The target was an HTH arsR-type domain-containing protein: MKTHTAPQKIDVDAIHKALANPLRREILGWLKNPSEHFSDQDFPLDYGVCAGKFEGRCGLSQSTVSVHLAALQRAGLVTSKRVGQWVFFKRNEAVIQAFIEHLNAEF

The starting nanobody, numbered sequentially, was: QLQLVESGGGLVQAGGSMRLSCAASGSIKNIFMGWHRQAPGKQRELVAAIYKGLTDYDDSVKGRFTISRDNTKNTVYLQMNSLKVEDTAVYYCARLGTPDDDFDYWGQGTQVTVSS

Predicted complex (target, then binder):
């Protein structure tokens, strides 16, 4: 059993920069309960949320949504899984938990 | 582990048609399936993918190839029409990545040779 004593490495500055945007915070909120927000996805939600679903929900272009998802991914706050040309996104719970613990320890 | 056995390959003249079959040892109902190919001296590439009724194709085969499946037979098909010499490759049936396994899994492959 892998112990949980090794700290999750995080890029605190990248996380703060990513979270400074309200849409990116909203995306993370939706990904916390994907069955509530993306029940119309034809692909199984256990792969994550397909990139195209964010466009419809945000009312934004594909290119704009891609910029936001890339920023979240660079900060480590989401992960992606590619199957063929389809890309699915999930929250990275380990990184988010480590960031919460970092804030608790520093503030 | 899902076992995948390809069949249907062979020699065909340019402009002709061929149908590949992939028999799976278990249910394919709720998984992504696809066909990869690898031509001599080239990297393996995904040419078609399917999940239920949703399909996707590489641009080089769009309009000429059709992926389909029969869940009652646990079989995936690749109908290849208007074949070109450039389609010559070993074709692999694949189970594409799953939530528990990020990597694709391929069968042994079937050779398709398109002659002019």
């Amino acid at each position: 059993m892998k112990t949980h004593t090794a700290p999750q490495k995080i890029d605190v500055d990248a996380i703060h920069k990513a979270l400074a945007n309200p849409l990116r915070r909203e995306i993370l909120g939706w990904l916390k309960n994907p069955s509530e927000h993306f029940s119309d996805q034809d692909f199984p939600l256990d792969y994550g949320v397909c990139a195209g679903k964010f466009e419809g929900r945000c009312g934004l272009s594909q290119s704009t949504v891609s910029v936001h998802l890339a920023a979240l991914q660079r900060a480590g706050l989401v992960t992606s899984k590619r199957v063929g040309q389809w890309v699915f996104f999930k929250r990275n719970e380990a990184v988010i938990q480590a960031f919460i613990e970092h804030l608790n320890a520093e503030f | 582990q899902l076992q995948l056995v390809e069949s249907g390959g062979g020699l065909v003249q340019a402009g002709g048609s061929m149908r590949l079959s992939c028999a799976a040892s278990g249910s394919i109902k709720n998984i992504f399936m696809g066909w990869h190919r690898q031509a001599p001296g080239k990297q393996r590439e995904l040419v078609a993918a399917i999940y239920k009724g949703l399909t996707d194709y590489d641009d080089s085969v769009k309009g000429r190839f059709t992926i389909s499946r029969d869940n009652t037979k646990n079989t995936v098909y690749l109908q290849m029409n208007s074949l070109k010499v450039e389609d010559t490759a070993v074709y692999y049936c694949a189970r594409l990545g799953t939530p528990d396994d990020d990597f694709d899994y391929w069968g042994q492959g079937t050779q398709v040779t398109v002659s002019s």

All structures and binding effects here were computed, not measured.

## Trial 1

The modeled complex suggested that Phe32→Ile + Tyr51→Phe + Thr98→Pro + Asp100→Ser tightened binding. In CDR1, Ile32 kept the target's Phe43, Tyr47, Val83, Trp86 and Phe88 as neighbors, lost Pro44, and added a backbone hydrogen bond to Tyr47. In CDR2, Phe51 stayed against target Phe43 and Pro44. In CDR3, Pro98 traded a backbone bond to target Lys81 for packing against Asp46 and Tyr47, while position 100 still had no stable partner. No replacement could be credited alone, and all were carried forward as the parent.

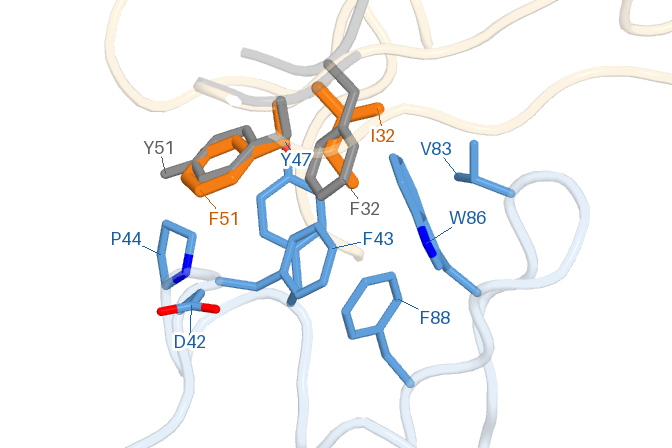
Phe32→Ile + Tyr51→Phe (old side chains gray, new orange) beside target Phe43, Tyr47 and Trp86 (blue). Each close-up shows one of several predicted models, with close polar atoms joined by dashes; the discussion ignores those that don't recur across predictions.

## Trial 2

Ile32→Pro + Ile50→Val + Leu54→Val + Gly97→Leu was predicted to weaken binding greatly, so the parent stayed. No reliable pose emerged. Proline lacks a backbone NH and may have disrupted position 32's fit against target Tyr47, while valine shortened a side chain that had reached target Asp42, Phe43 and Trp86.

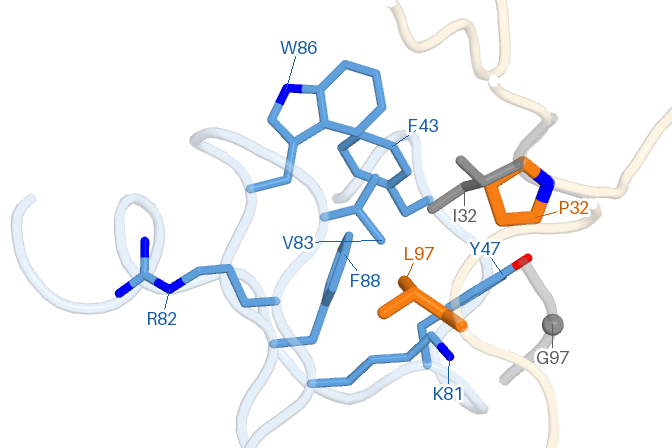
Ile32→Pro + Gly97→Leu, superimposed on the parent's pose, near target Tyr47, Lys81 and Trp86.

## Trial 3

Introducing Ile31→Val + Ile32→Leu + Phe51→Tyr + Pro98→Ser sharply decreased predicted affinity. The binder could not be placed with confidence. Leucine's different branching may have suited the target's aromatic cluster poorly, and serine removed the rigid ring that had rested against target Asp46 and Tyr47.

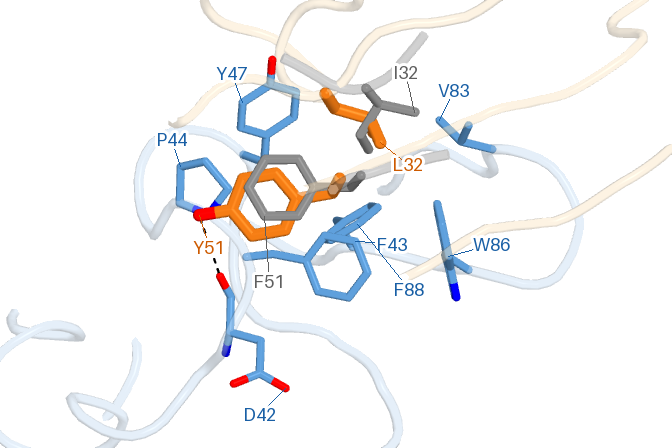
Ile32→Leu + Phe51→Tyr beside target Phe43, Pro44 and Tyr47.

## Trial 4

Once Ile50→Leu + Phe51→His + Leu96→Ile + Pro99→Thr was in the sequence, predicted affinity was lower. His51 retained packing on target Phe43 and Pro44 and added a hydrogen bond to Asp42's backbone. However, Pro99 had lain against target Tyr47, Lys81 and Lys90, whereas threonine only grazed the lysines. Looser CDR3 packing or histidine's polarity may have outweighed the new bond.

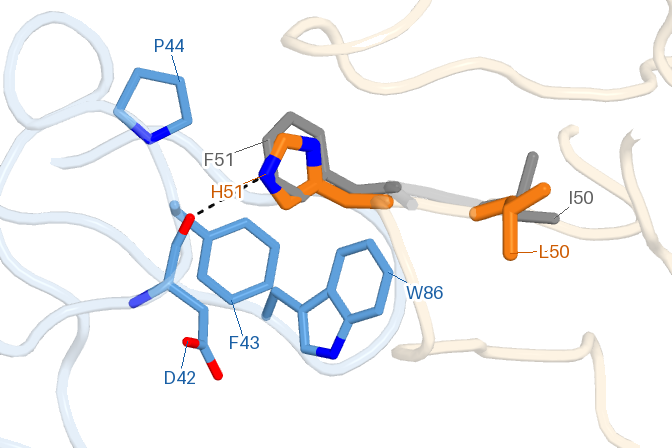
Phe51→His + Ile50→Leu near target Asp42, Phe43 and Trp86.

## Trial 5

With Ile32→Val + Thr55→Gln + Asp104→Asn, the binder fell far short of the parent in predicted binding. Its pose was uncertain. Valine offered less surface to the target's aromatic cluster, and asparagine removed the charge that had paired with target Lys81, but neither effect was isolated.

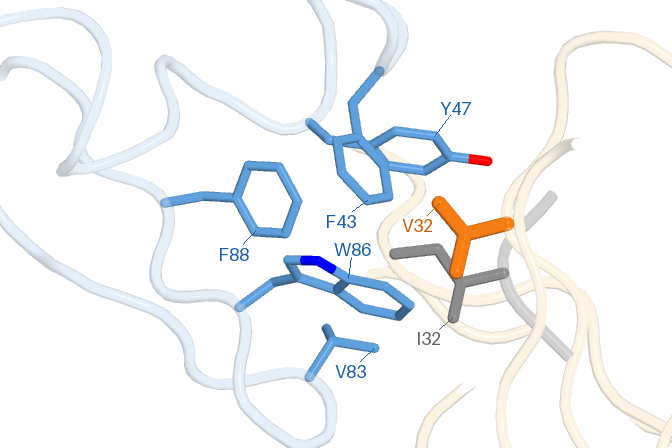
Ile32→Val among target Phe43, Tyr47, Val83, Trp86 and Phe88.

## Trial 6

The Ala49→Ser + Phe51→Met + Thr55→His + Pro98→Ala variant was expected to bind far less avidly than the parent. Without a dependable pose, the cause remained unclear. The replacements put a hydroxyl where Ala49 had met target Trp86 and removed the rings that had covered target Phe43, Pro44, Asp46 and Tyr47.

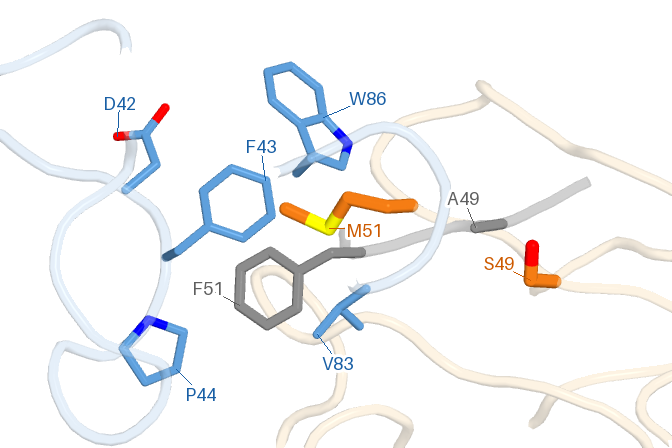
Phe51→Met + Ala49→Ser near target Phe43, Pro44 and Trp86.

## Trial 7

Modeling suggested that Asn30→Tyr + Ile31→Pro + Ile50→Val + Phe51→Ala loosened binding substantially. Binder positions 30, 31 and 50 had only marginal contacts to begin with. Ala51 touched target Phe43 and Trp86 but lost Pro44. A methyl group probably buried too little surface, although Pro31 could also have strained CDR1.

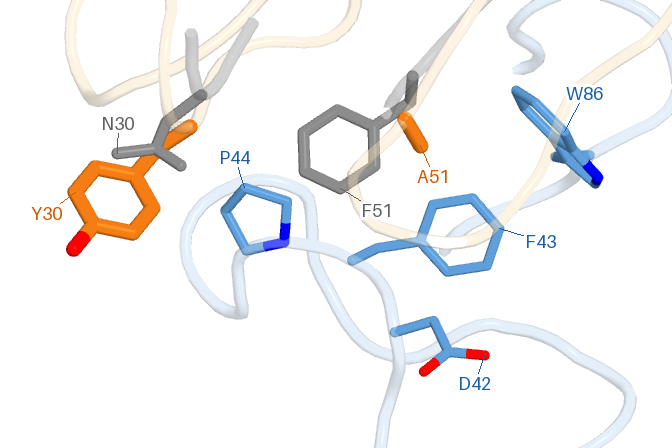
Phe51→Ala + Asn30→Tyr near target Phe43, Pro44 and Trp86.

## Trial 8

Asp56→Leu + Pro98→Arg + Asp104→Lys greatly weakened predicted binding. No trustworthy complex resulted. Leucine's side chain could not reproduce Asp56's hydrogen bond to the target's Gln85 backbone, and Lys104 may have repelled target Lys81, which the aspartate had attracted.

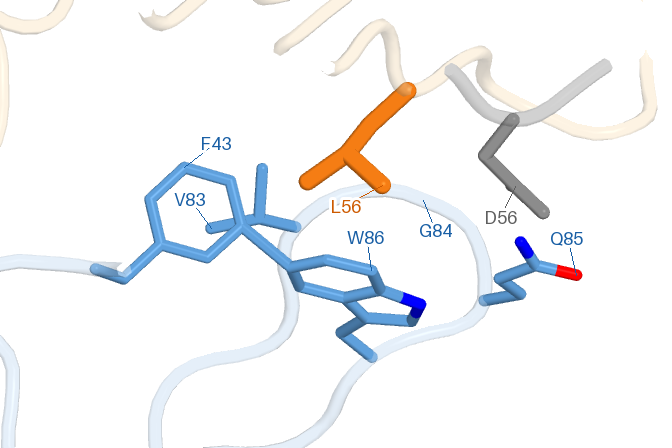
Asp56→Leu beside target Gly84, Gln85 and Trp86.

## Trial 9

Introducing Phe51→Tyr + Gly53→Ser + Gly97→Asp + Pro99→Gly left predicted affinity about unchanged, and the parent was kept. Tyr51 preserved aromatic packing on target Phe43 and Pro44, while Ser53 found no lasting partner. Gly99 gave up proline's contacts, and the backbone bond to target Lys81 passed from binder position 97 to Pro98. Binder Asp104 lost its salt bridge, but Leu96 gained packing on target Tyr47 and Lys81, perhaps compensating.

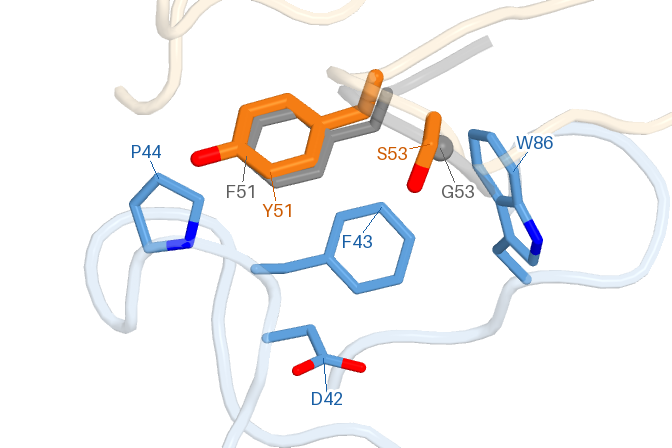
Phe51→Tyr + Gly53→Ser near target Asp42, Phe43 and Pro44.

## Trial 10

With Ile32→Phe + Ala49→Pro + Phe51→Leu + Asp104→Glu in place, computed affinity was much lower. Positions 32 and 51 kept their partners, so their contacts explained little. Position 49 shifted from target Trp86 to Val83, binder Leu46 lost its hold on that valine, and Glu104 no longer paired with target Lys81. Proline may have distorted the strand entering CDR2.

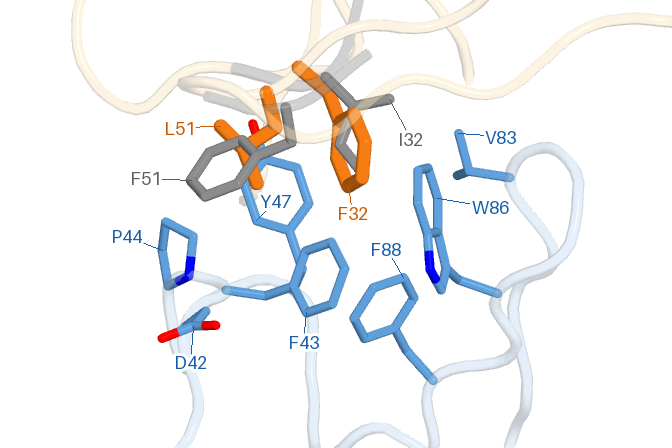
Ile32→Phe + Phe51→Leu beside target Phe43, Tyr47 and Trp86.

## Trial 11

A binder carrying Ile32→Pro + Leu54→Gly + Leu96→Asp + Asp104→Ile was predicted to underperform the parent badly. Its placement was unresolved. Ile32, Leu54 and Leu96 had together covered target Phe43, Val83 and Trp86, so shrinking or charging them plausibly undermined the hydrophobic interface.

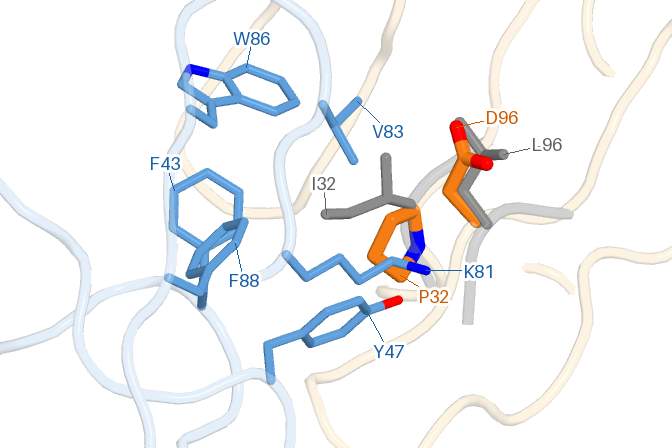
Ile32→Pro + Leu96→Asp, overlaid on the parent's pose, near target Tyr47, Lys81 and Val83.

## Trial 12

The Asp56→Ser + Gly97→Asp + Pro99→Gly variant was predicted to bind more avidly and became the new parent. Ser56 kept aspartate's bond to the target's Gln85 backbone and its Trp86 packing, and made a further hydrogen bond to Gln85. Asp97 lost the backbone bond to target Lys81, while Gly99 exchanged proline's packing for a backbone-to-backbone bond with target Asp46. Binder Phe51 now also reached target Asp42 and Trp86, although binder Asp104 lost its salt bridge.

The same CDR3 replacements had appeared in the neutral trial 9. That pointed toward Ser56 without isolating it, since trial 9 carried other changes too.

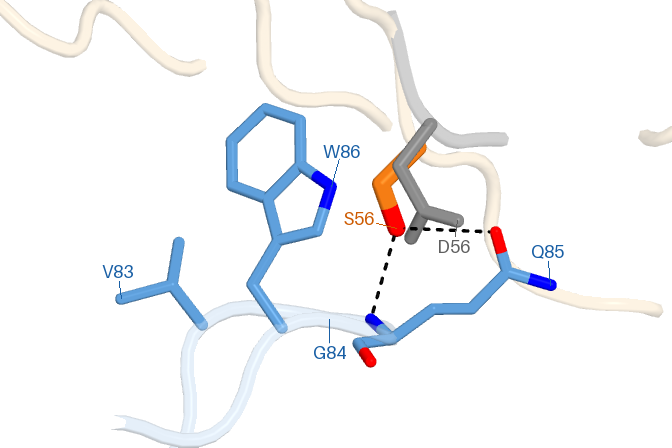
Asp56→Ser beside target Gly84, Gln85 and Trp86.

## Trial 13

The modeled complex indicated that Asp97→Ile + Pro98→Asp + Ser100→Glu + Asp101→Glu bound much more loosely than the new parent. Asp98 formed a salt bridge with target Lys90 but lost proline's contacts with Pro44 and Tyr47. The backbone bond to target Lys81 moved from binder position 100 to 101. The charge pair was apparently poor compensation for the lost packing.

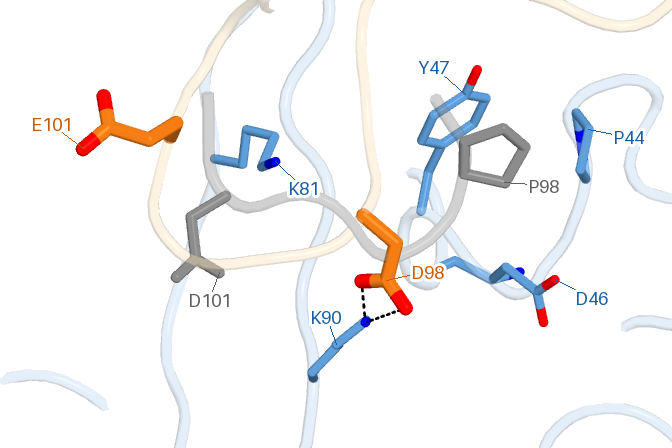
Pro98→Asp + Asp101→Glu near target Asp46, Lys81 and Lys90.

## Trial 14

Ile31→Val + Lys52→Arg + Phe103→Trp left predicted binding essentially unchanged and was not retained. Positions 31 and 52 still only brushed target Tyr47 and Asp42, respectively, and Trp103 rested on target Val83 as phenylalanine had. These conservative replacements seemed to preserve the existing fit.

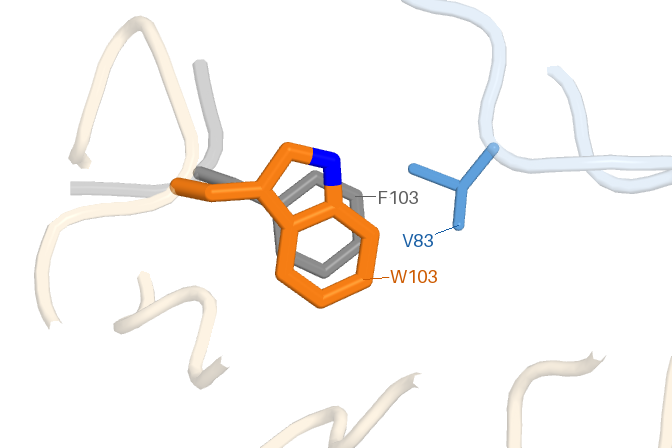
Phe103→Trp beside target Val83.

## Trial 15

Introducing Phe51→Glu + Tyr57→Glu + Leu96→Tyr greatly decreased computed affinity. Glu51 kept target Phe43 but lost Asp42, Pro44 and Trp86, and a carboxylate probably suited this largely nonpolar patch poorly. Tyr96 gained packing on target Lys81 and Val83 but lost the backbone bond to Tyr47. Position 57 lost only a glancing contact with target Gln85.

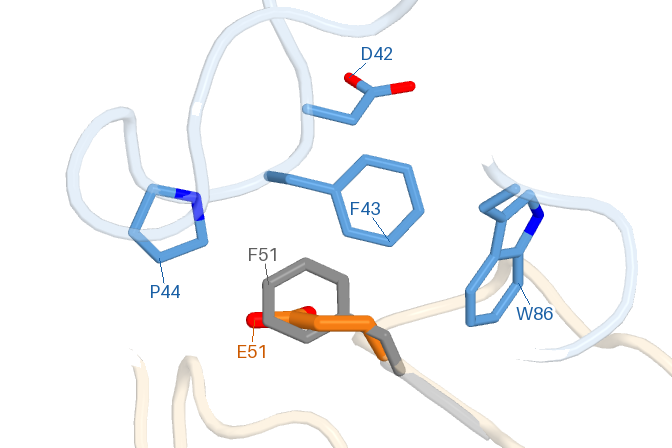
Phe51→Glu among target Asp42, Phe43, Pro44 and Trp86.

## Trial 16

Once Ile31→Val + Tyr57→Ser + Leu96→Phe + Ser100→Asp was present, expected affinity was lower. Like tyrosine, Phe96 reached target Lys81 and Val83 at the expense of the Tyr47 hydrogen bond. Again, binder Pro98 lost target Pro44 and binder Gly99 lost target Asp46, suggesting that a ring at 96 displaced the loop. A new salt bridge from binder Asp101 to target Lys90 evidently did not make up the difference.

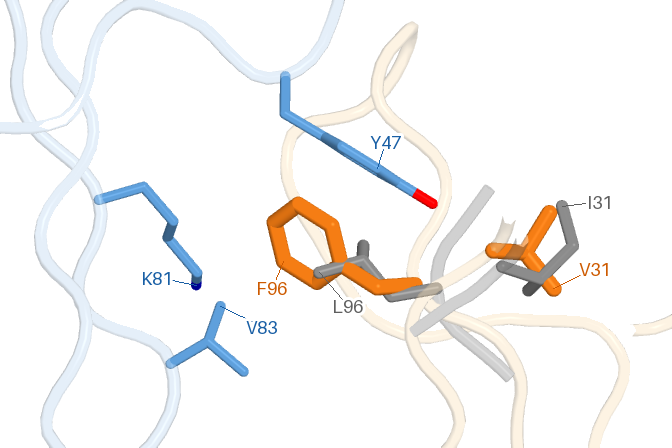
Leu96→Phe + Ile31→Val near target Tyr47, Lys81 and Val83.

## Trial 17

With Asn30→Phe + Phe51→Leu + Thr55→Asn + Pro98→Tyr, the binder trailed the parent by a wide margin in modeled binding. Positions 30 and 55 stayed peripheral, Leu51 traded target Asp42 for Tyr47, and Tyr98 kept proline's partners. Binder Ile32 lost target Phe43 and binder Gly99 lost its bond to target Asp46, but these shifts only partly explained so large a drop.

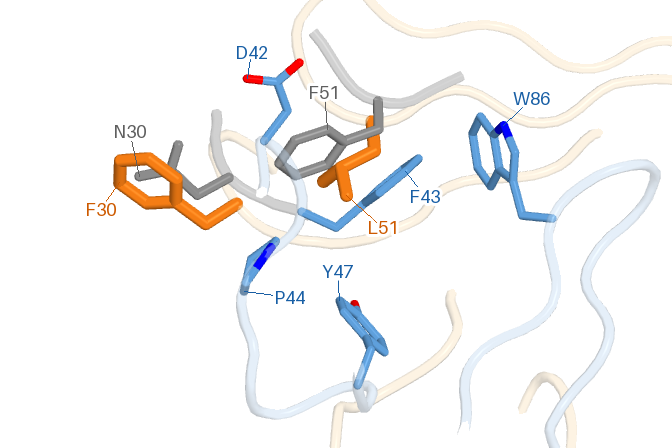
Phe51→Leu + Asn30→Phe near target Phe43, Pro44 and Tyr47.

## Trial 18

The Ile50→Leu + Ser56→Lys + Ser100→Gly variant was expected to bind far less avidly than the parent. Lys56 lay against target Gln85 and Trp86 without serine's hydrogen bonds, a plausible cost. Leu50 remained marginal and Gly100 kept the backbone bond to target Lys81, although binder Gly99 lost its bond to target Asp46.

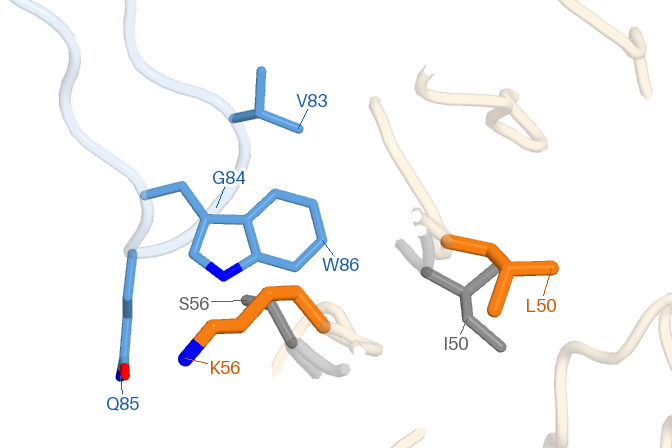
Ser56→Lys + Ile50→Leu beside target Gln85 and Trp86.

## Trial 19

The model suggested that Ile32→Phe + Ser56→Asp + Pro98→Ser loosened binding greatly. Phe32 and Asp56 retained their predecessors' contacts, while Ser98 lost target Pro44 and gained a backbone bond to Lys81. Binder Leu46, Ala49 and Phe51 lost target Val83, Trp86 and Asp42, respectively, hinting at a poorer overall fit.

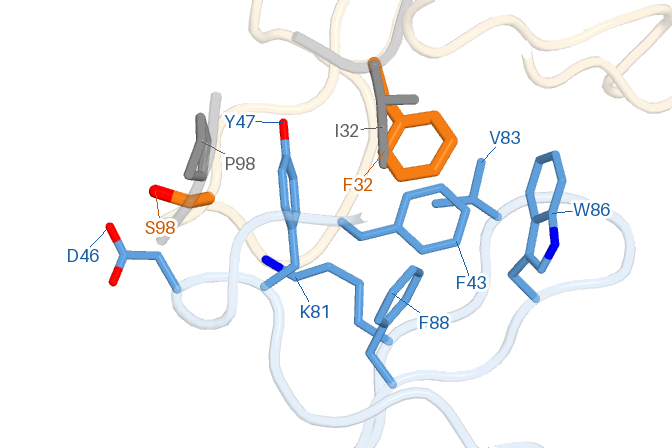
Ile32→Phe + Pro98→Ser near target Phe43, Asp46, Tyr47 and Lys81.

## What the predictions favored

The best design came from trial 12 and was predicted to bind far better than the start. It carried Phe32→Ile + Tyr51→Phe + Asp56→Ser + Gly97→Asp + Thr98→Pro + Pro99→Gly + Asp100→Ser.

Its sequence was: QLQLVESGGGLVQAGGSMRLSCAASGSIKNIIMGWHRQAPGKQRELVAAIFKGLTSYDDSVKGRFTISRDNTKNTVYLQMNSLKVEDTAVYYCARLDPGSDDFDYWGQGTQVTVSS

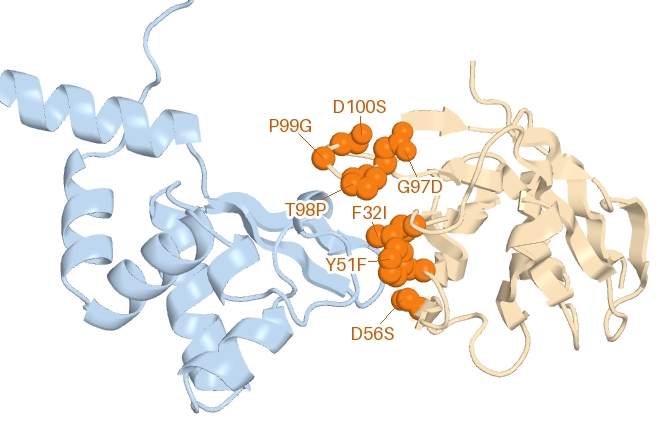
The final complex, with the target pale blue, the binder pale orange, and side chains differing from the start as orange spheres.

Because replacements always came in groups, preferences at single positions remained inferences. The predictions favored close hydrophobic packing around target Phe43, Pro44, Tyr47 and Trp86, carried by Ile32 and an aromatic ring at binder position 51, with support from binder Leu46, Ala49, Leu54 and Phe103. They also favored a small hydrogen-bonding side chain at 56, facing target Gln85. In CDR3, they favored Pro98 for packing, with Leu96, Gly99 and Ser100 presenting their backbones to target Tyr47, Asp46 and Lys81.

The predictions disfavored variants that replaced Ile32 or Pro98, put a nonaromatic residue at 51, a long side chain at 56, or a ring at 96. Salt bridges to the target's lysines appeared dispensable, and new ones were not worth the loss of packing or backbone hydrogen bonds.